The binder covers a largely hydrophobic patch, edged by polar and charged side chains, on neighbouring helices of a pentacotripeptide-repeat region from a Saliceae PRORP domain-containing protein. The starting design is a 63-residue minibinder that lays two helices across this surface. Every statement about binding is a prediction drawn from a modelled interface, and neither structures nor outcomes are measured.

Target: MCSYGLLPDLITYSILLDGLCKHDHLDEAIKLLQAMQESKIEPNNFIYTILIQGMCNFGKLESARELFSSLFVKGIQPDVVTFTVMISGLLRRGLSGEAYELFRKMADLGCLPNGCTYNVVIQGFLRKR

Starting design: SPPLSEEEKSEILMAILILLIIAVARILRENSDGNYSEEFIQRLKEIVDKLIDAAFDIVEKMN

Backbone model:
């Protein structure tokens, strides 16, 4: 894997991680993430968001919550997409109070909700009635 | 020959996924004007999804 011009980049890993996460292959996704880091390619916010979304989609909410929280320790501030994915996951589990607190924290950190964020929140309210 | 252990199957699967990583990296580099269309990326993702499914099927059926 040390050939000139053949090293994978963040886009390459994101495509594979997205595929693994979409099909509930989270164990393999985590192993691939570790291989990425062993190759000295540090994951960014986008990579972690793919993992968080996969965890939320396949019922691993506690793992998603833990990974999301760890970003602050790693010095990676979640962006609007990361917050929106986590809020959506919480709302799908009926945890609207926690989702609201996260939505408010998003604004407090200067990460402005976008149209997708508002749609996620509105759809969560409509599902609950 | 003796059947493959679950650990050996996992190692083979990871080797296949690493080879897929290398193939995707080459495809992206050969189209490396830096301006990938959304359609190109989506089609690549669809192909990769199918190849991931195939890799899991192949490894699961190994003896």
């Amino acid at each position: 894997m040390c050939s000139y011009g053949l090293l994978p980049d963040l886009i390459t890993y994101s495509i594979l991680l997205d595929g693994l996460c979409k099909h509930d292959h989270l164990d393999e996704a985590i192993k691939l993430l570790q291989a990425m880091q062993e190759s000295k390619i540090e994951p960014n916010n986008f990579i972690y968001t793919i993992l968080i979304q996969g965890m939320c989609n396949f019922g691993k909410l506690e793992s998603a919550r833990e990974l999301f929280s760890s970003l602050f320790v790693k010095g990676i501030q979640p962006d609007v997409v990361t917050f929106t994915v986590m809020i959506s996951g919480l709302l799908r589990r009926g945890l609207s109070g926690e989702a609201y607190e996260l939505f408010r924290k998003m604004a407090d950190l200067g990460c402005l909700p976008n149209g997708c964020t508002y749609n996620v929140v509105i759809q969560g309210f409509l599902r609950k009635r | 020959s003796p059947p493959l252990s679950e650990e050996e199957k996992s190692e083979i699967l990871m080797a296949i996924l690493i080879l897929l990583i290398i193939a995707v990296a080459r495809i992206l580099r050969e189209n490396s004007d830096g301006n990938y269309s959304e359609e190109f990326i989506q089609r690549l993702k669809e192909i990769v999804d199918k190849l991931i499914d195939a890799a899991f099927d192949i490894v699961e059926k190994m003896n």

Each variant is built on and compared with the template, meaning the best design so far. All edits are to the binder.

Per the model, F56Y moves binding upward from the starting design, and the variant becomes the template. Phe56, in the binder's second helix, packs against target Leu20, His25 and Glu28. Tyrosine keeps the His25 and Glu28 contacts, gives up Leu20 and adds a hydrogen bond to Glu28. A hydroxyl on the ring probably suits this polar rim.

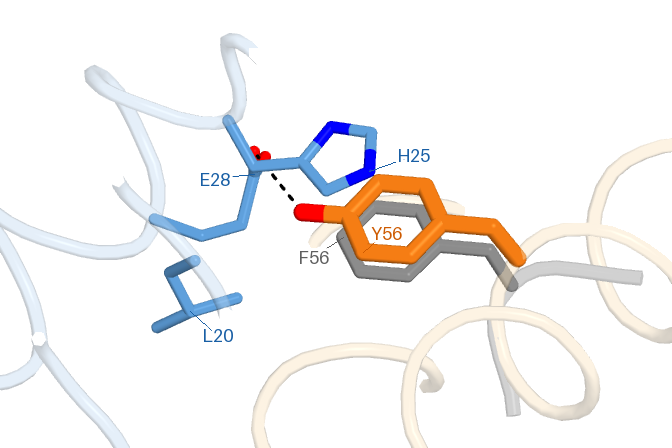
F56Y beside target Leu20, His25 and Glu28, with the old side chain gray, the new one orange and target residues blue. Only one of the repeated predictions is pictured each time, with dashes for its possible hydrogen bonds; the description keeps to bonds found in a majority of the models.

According to the prediction, R29M binds far worse than the template. Arg29, in the binder's first helix, rests on target Gly5 and hydrogen-bonds to its backbone. Methionine cannot donate that bond, which may be why no reliable bound arrangement emerges.

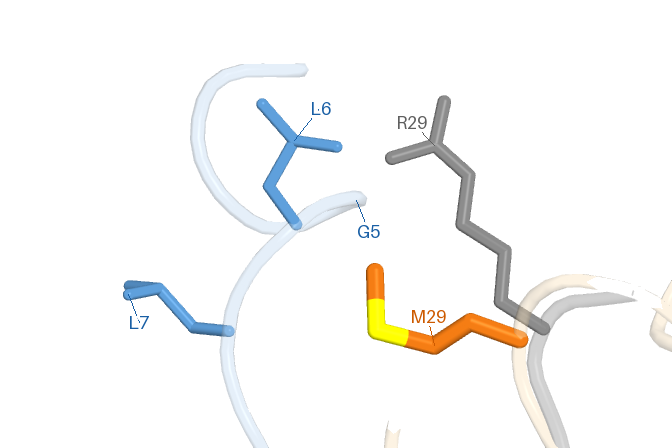
R29M overlaid on the template's pose, near target Gly5, Leu6 and Leu7.

In the model, I21F/A25T/Y56R looks like a large step backward. Binder Ile21 normally nestles among target Pro8, Thr12, Tyr13, Leu16 and Leu32, Ala25 touches Pro8, and Tyr56 holds the rim. The variant cannot be placed with confidence. Crowding by phenylalanine and loss of the tyrosine ring are both plausible causes, but the edits cannot be separated.

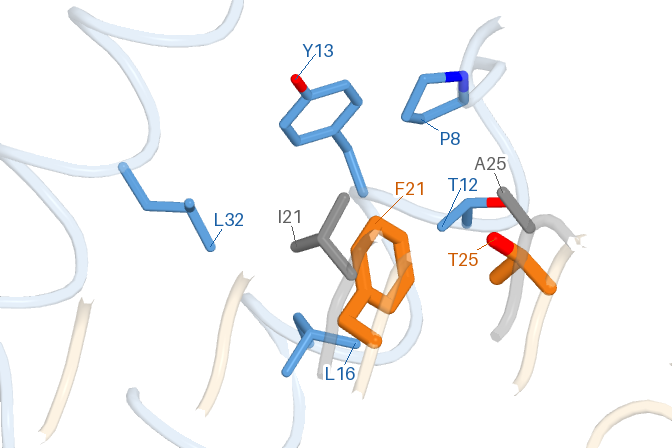
I21F and A25T overlaid on the template's pose, near target Pro8, Thr12, Tyr13, Leu16 and Leu32.

A25L gives a far worse predicted binder, with no dependable pose. Binder Ala25 meets target Pro8 with only a methyl group, and the much larger leucine probably finds too little room.

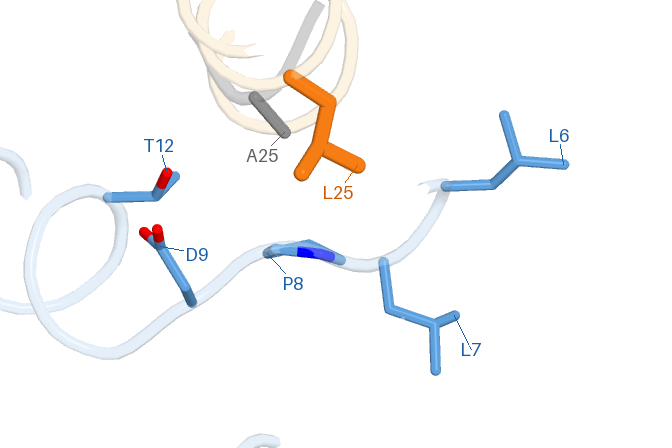
A25L overlaid on the template's pose, near target Pro8, Asp9 and Thr12.

Benchmarked against the template, A25V ranks far lower for predicted binding, and its placement is uncertain. Even this smaller nonpolar branch seems unwelcome here, perhaps because binder Ile21 already occupies space against target Pro8.

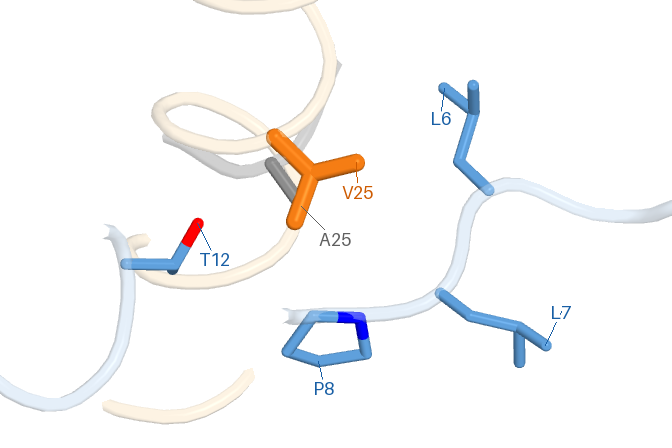
A25V near target Leu6, Leu7, Pro8 and Thr12.

When introduced into the template, Y56T severely impairs predicted binding and leaves the pose unresolved. Threonine keeps a hydroxyl but is probably too short to reproduce tyrosine's packing on target His25 or its hydrogen bond to Glu28.

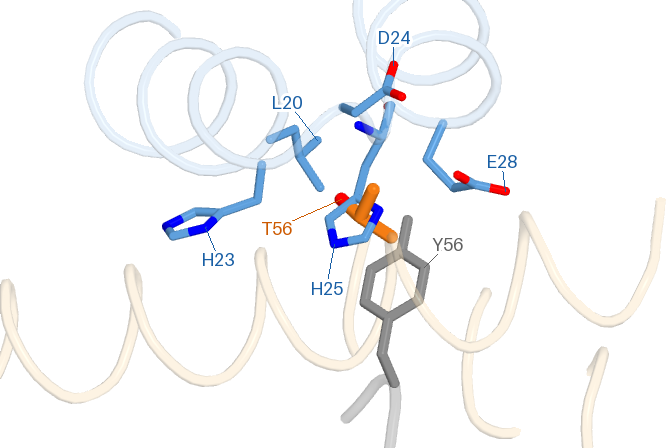
Y56T overlaid on the template's pose, near target Leu20, His25 and Glu28.

Modelled binding after Y56E moves sharply downward, without a trustworthy complex. The edit removes the ring and brings a negative charge toward target Glu28, so repulsion may compound the lost packing.

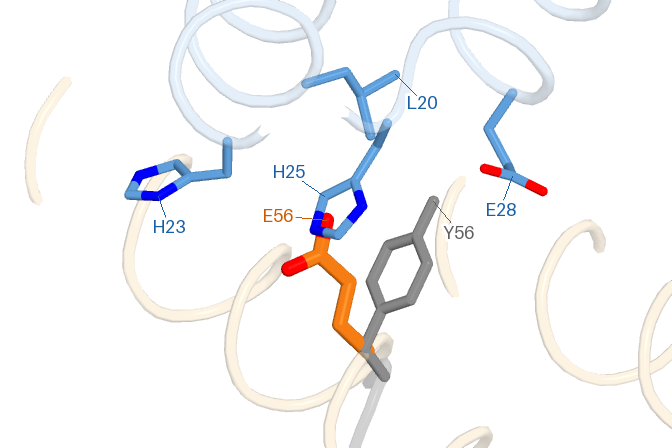
Y56E overlaid on the template's pose, near target His23, His25 and Glu28.

The A25S/L28F/I52L variant is predicted to bind far worse than the template. It alters Ala25 against target Pro8, Leu28 against target Ile11 and Thr12, and Ile52 against target Leu16, Gly19 and Leu20. With both helices edited and no firm pose, the loss cannot be assigned to one position.

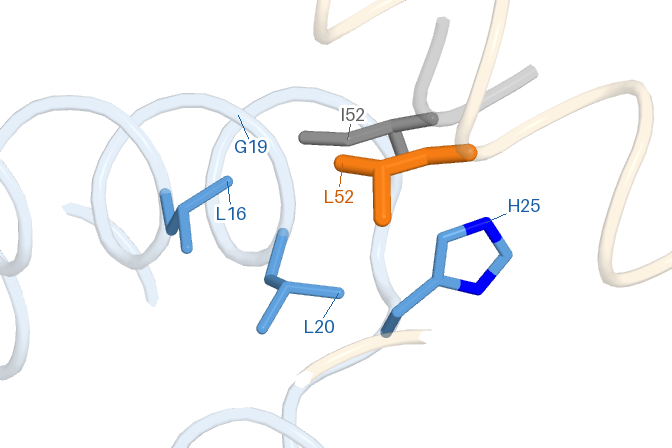
I52L near target Leu16, Gly19, Leu20 and His25.

L28F alone also looks like a major setback in the prediction, again without a settled pose. Binder Leu28 fits against target Ile11 and Thr12, where a broad, rigid ring may be hard to accommodate. This edit could account for the preceding result, leaving the effects of A25S and I52L open.

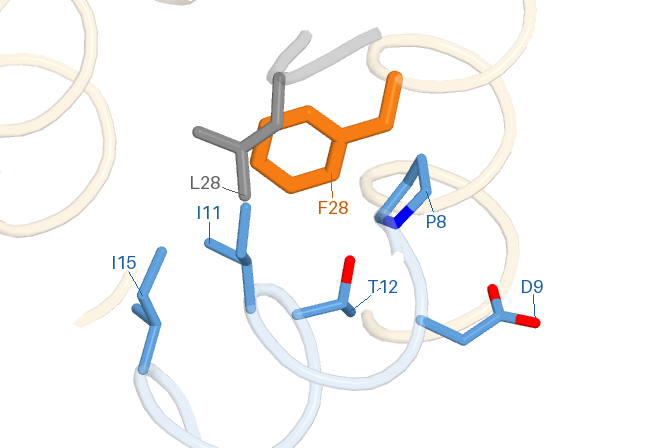
L28F near target Pro8, Ile11, Thr12 and Ile15.

L20V/L44I/Y56N yields a much weaker predicted binder that the model cannot position reliably. In the template, binder Leu20 packs on target Leu16 and binder Leu44 on target Ile15. The other losses of the ring at position 56 make asparagine a suspect, though the two aliphatic edits may contribute.

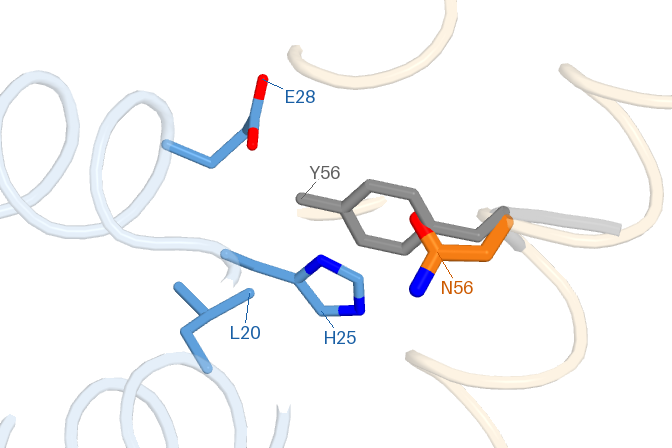
Y56N overlaid on the template's pose, near target Leu20, His25 and Glu28.

Set against the template, V48L ranks far lower for computed binding and has no well-defined pose. Val48, in the binder's second helix, sits against target Ile15 and Leu16. Leucine is similarly nonpolar but reaches farther, which suggests a limit on space.

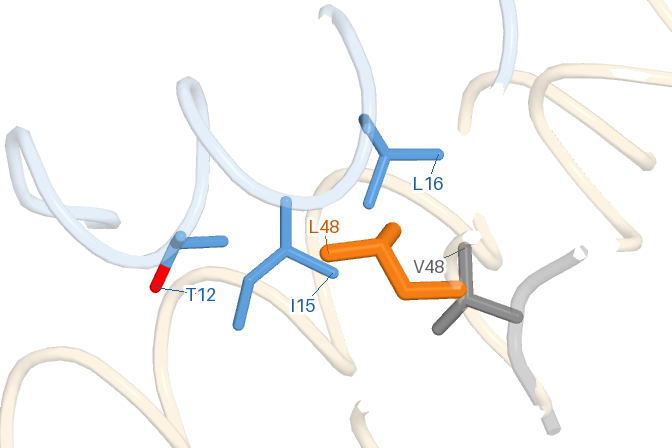
V48L overlaid on the template's pose, near target Thr12, Ile15 and Leu16.

Placed in the template, I21N greatly impairs predicted binding, and no convincing complex forms. Binder Ile21 fills the mostly nonpolar hollow around target Tyr13, Leu16 and Leu32. An amide buried there would probably shed water without finding adequate hydrogen-bond partners.

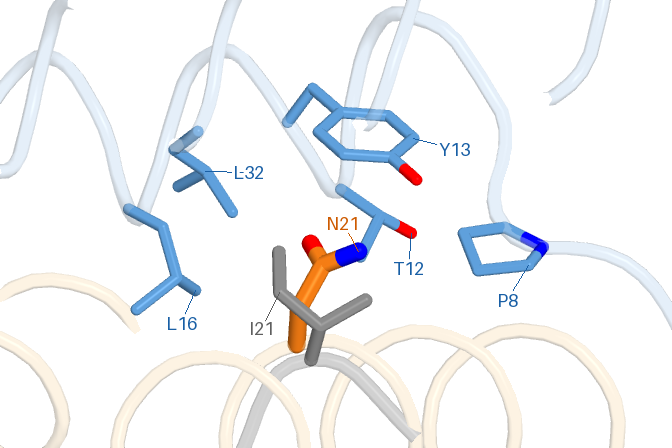
I21N overlaid on the template's pose, near target Pro8, Thr12, Tyr13, Leu16 and Leu32.

Per the model, I21V moves binding sharply upward, and the edit joins F56Y in the template. Valine keeps isoleucine's contacts with target Pro8, Tyr13, Leu16 and Leu32 but releases Thr12. Elsewhere, binder Met14 regains a contact with target Leu32, and binder Ile52 loses one with Leu16. These shifts hardly explain so large a gain; one possibility is that a smaller hydrophobe lets the helix seat more comfortably.

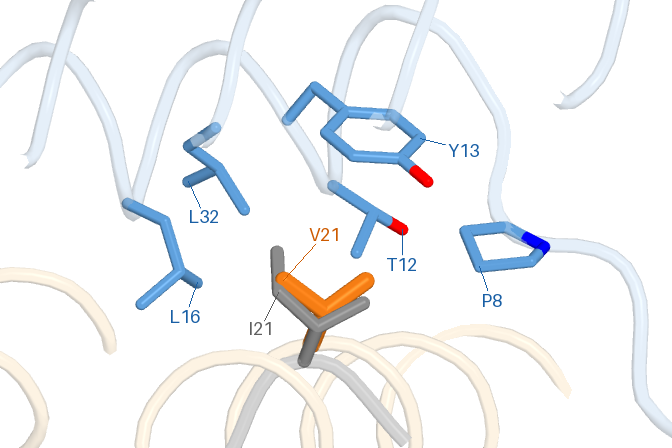
I21V among target Pro8, Thr12, Tyr13, Leu16 and Leu32.

According to the prediction, I52M binds far worse than the template, with an uncertain pose. Binder Ile52 now packs on target Gly19 and Leu20. Glycine leaves a shallow surface that a compact, branched side chain may cover better than long, flexible methionine.

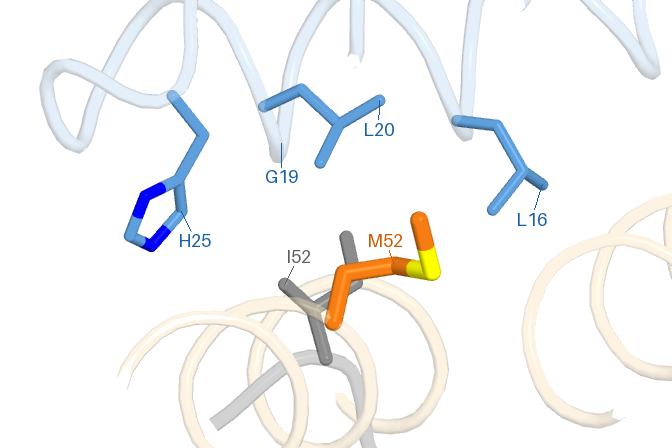
I52M overlaid on the template's pose, near target Leu16, Gly19, Leu20 and His25.

In the model, L13I/A25T/D33G looks like an improvement, and all three edits pass into the template. Binder Ile13 packs on target Glu28 as leucine did, and loop position 33 has no lasting target contact before or after. Thr25 trades alanine's contact with target Pro8 for hydrogen bonds to Thr12, including one involving backbone. Binder Val21 shifts from Pro8 and Leu16 toward Thr12, while binder Leu20 eases off Leu16. Binder Leu28 picks up Pro8, and binder Ser10 bonds to Glu28.

Threonine resembles the unfavoured valine in size, so its hydroxyl, or room left by I21V, may make the difference. No variant isolates A25T, however, and the credit stays with the group.

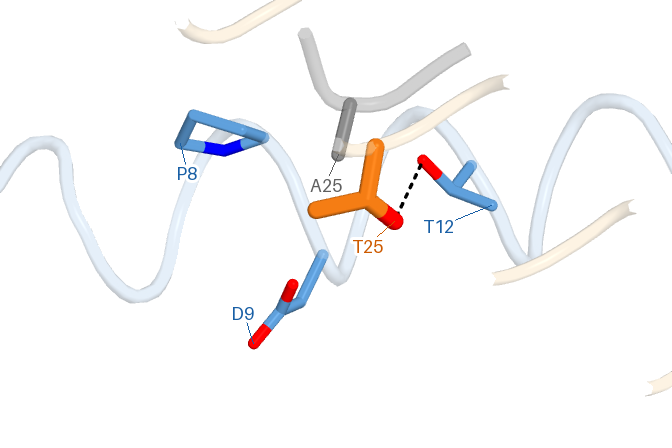
A25T near target Pro8, Asp9 and Thr12.

L51Q gives a far worse predicted binder. Neither leucine nor glutamine at this second-helix position touches the target consistently, so the contacts do not explain the loss. Leu51 may instead support the packing between the binder's own helices.

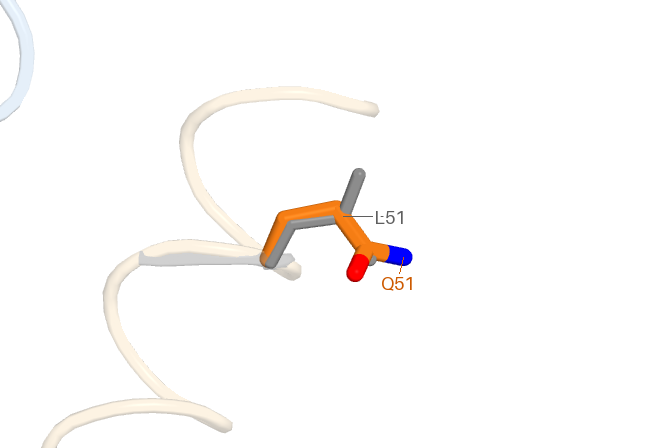
L51Q, with no target residue close enough to be drawn.

Benchmarked against the template, K45R ranks about equally for predicted binding and is not retained. Arginine keeps lysine's packing on target Ile15 and adds a salt bridge to Asp18. Such a charge pair may gain little over interacting with water.

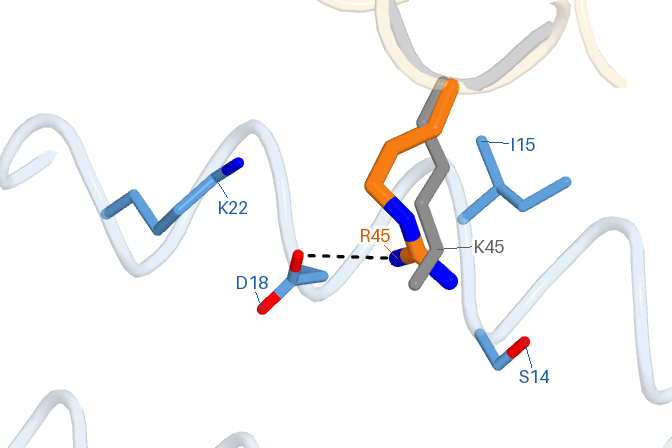
K45R near target Ser14, Ile15, Asp18 and Lys22.

When introduced into the template, L20I has essentially no effect on predicted binding, so leucine stays. Binder Leu20 only grazes target Leu16, whereas isoleucine packs against it, and binder Val21 also recovers that contact. The added packing apparently counts for little.

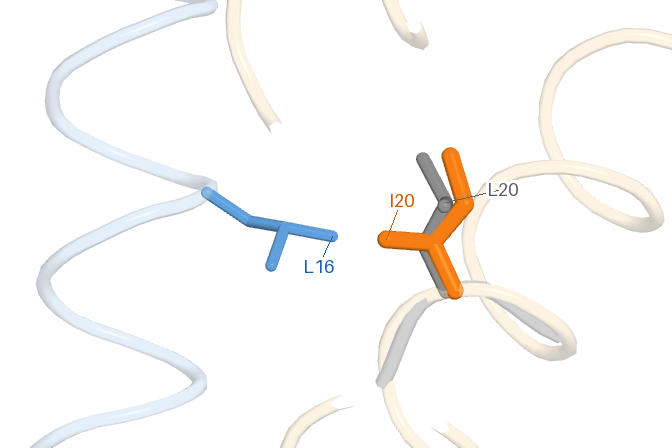
L20I beside target Leu16.

Modelled binding after L20P moves steeply downward, and the pose becomes unreliable. Binder Leu20 contributes little direct contact with target Leu16, so the likelier cause is proline, which lacks a backbone amide hydrogen, distorting the middle of the first helix.

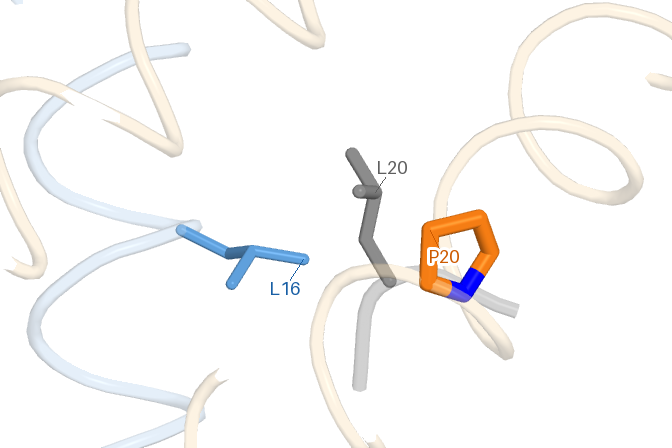
L20P overlaid on the template's pose, near target Leu16.

The best design overall carries L13I/I21V/A25T/D33G/F56Y. It is predicted to bind far better than the starting design, with a confidently modelled interface.

Final design: SPPLSEEEKSEIIMAILILLVIAVTRILRENSGGNYSEEFIQRLKEIVDKLIDAAYDIVEKMN

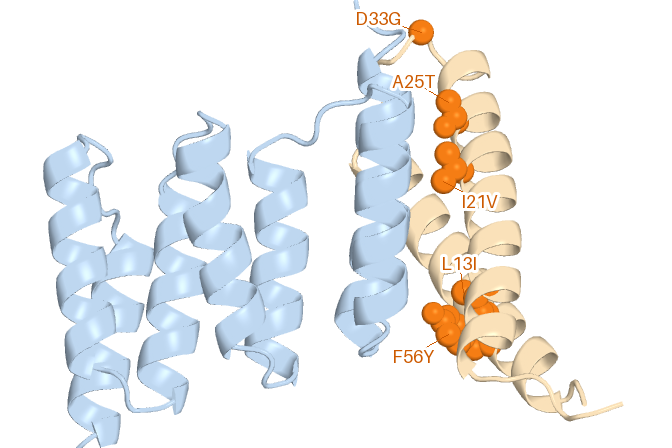
The whole final complex, with the target pale blue, the binder pale orange and side chains that differ from the start as orange spheres.

For this target, the predictions favor closely fitted aliphatic side chains at the centre of the interface. These are binder Val21 against target Thr12 and Tyr13, Leu28 against Pro8, Ile11 and Thr12, Val48 against Ile15 and Leu16, and Ile52 against Gly19 and Leu20. Around them, the model prefers specific polar partners: an aromatic ring with a hydroxyl at binder position 56 for target His25 and Glu28, and arginine at 29 for the target's Gly5 backbone and, in the final complex, Asp9. Threonine at 25 bonds to target Thr12, although its support comes only from a combined edit on the Val21 template.

The predictions disfavor bulkier or longer replacements at binder positions 28, 48 and 52, asparagine at 21, and leucine or valine at 25, at least alongside Ile21. They also argue against removing the ring at 56, making Leu51 polar or putting proline in the first helix. Conservative exchanges at 20 and 45 are tolerated, but their extra contacts bring no predicted gain.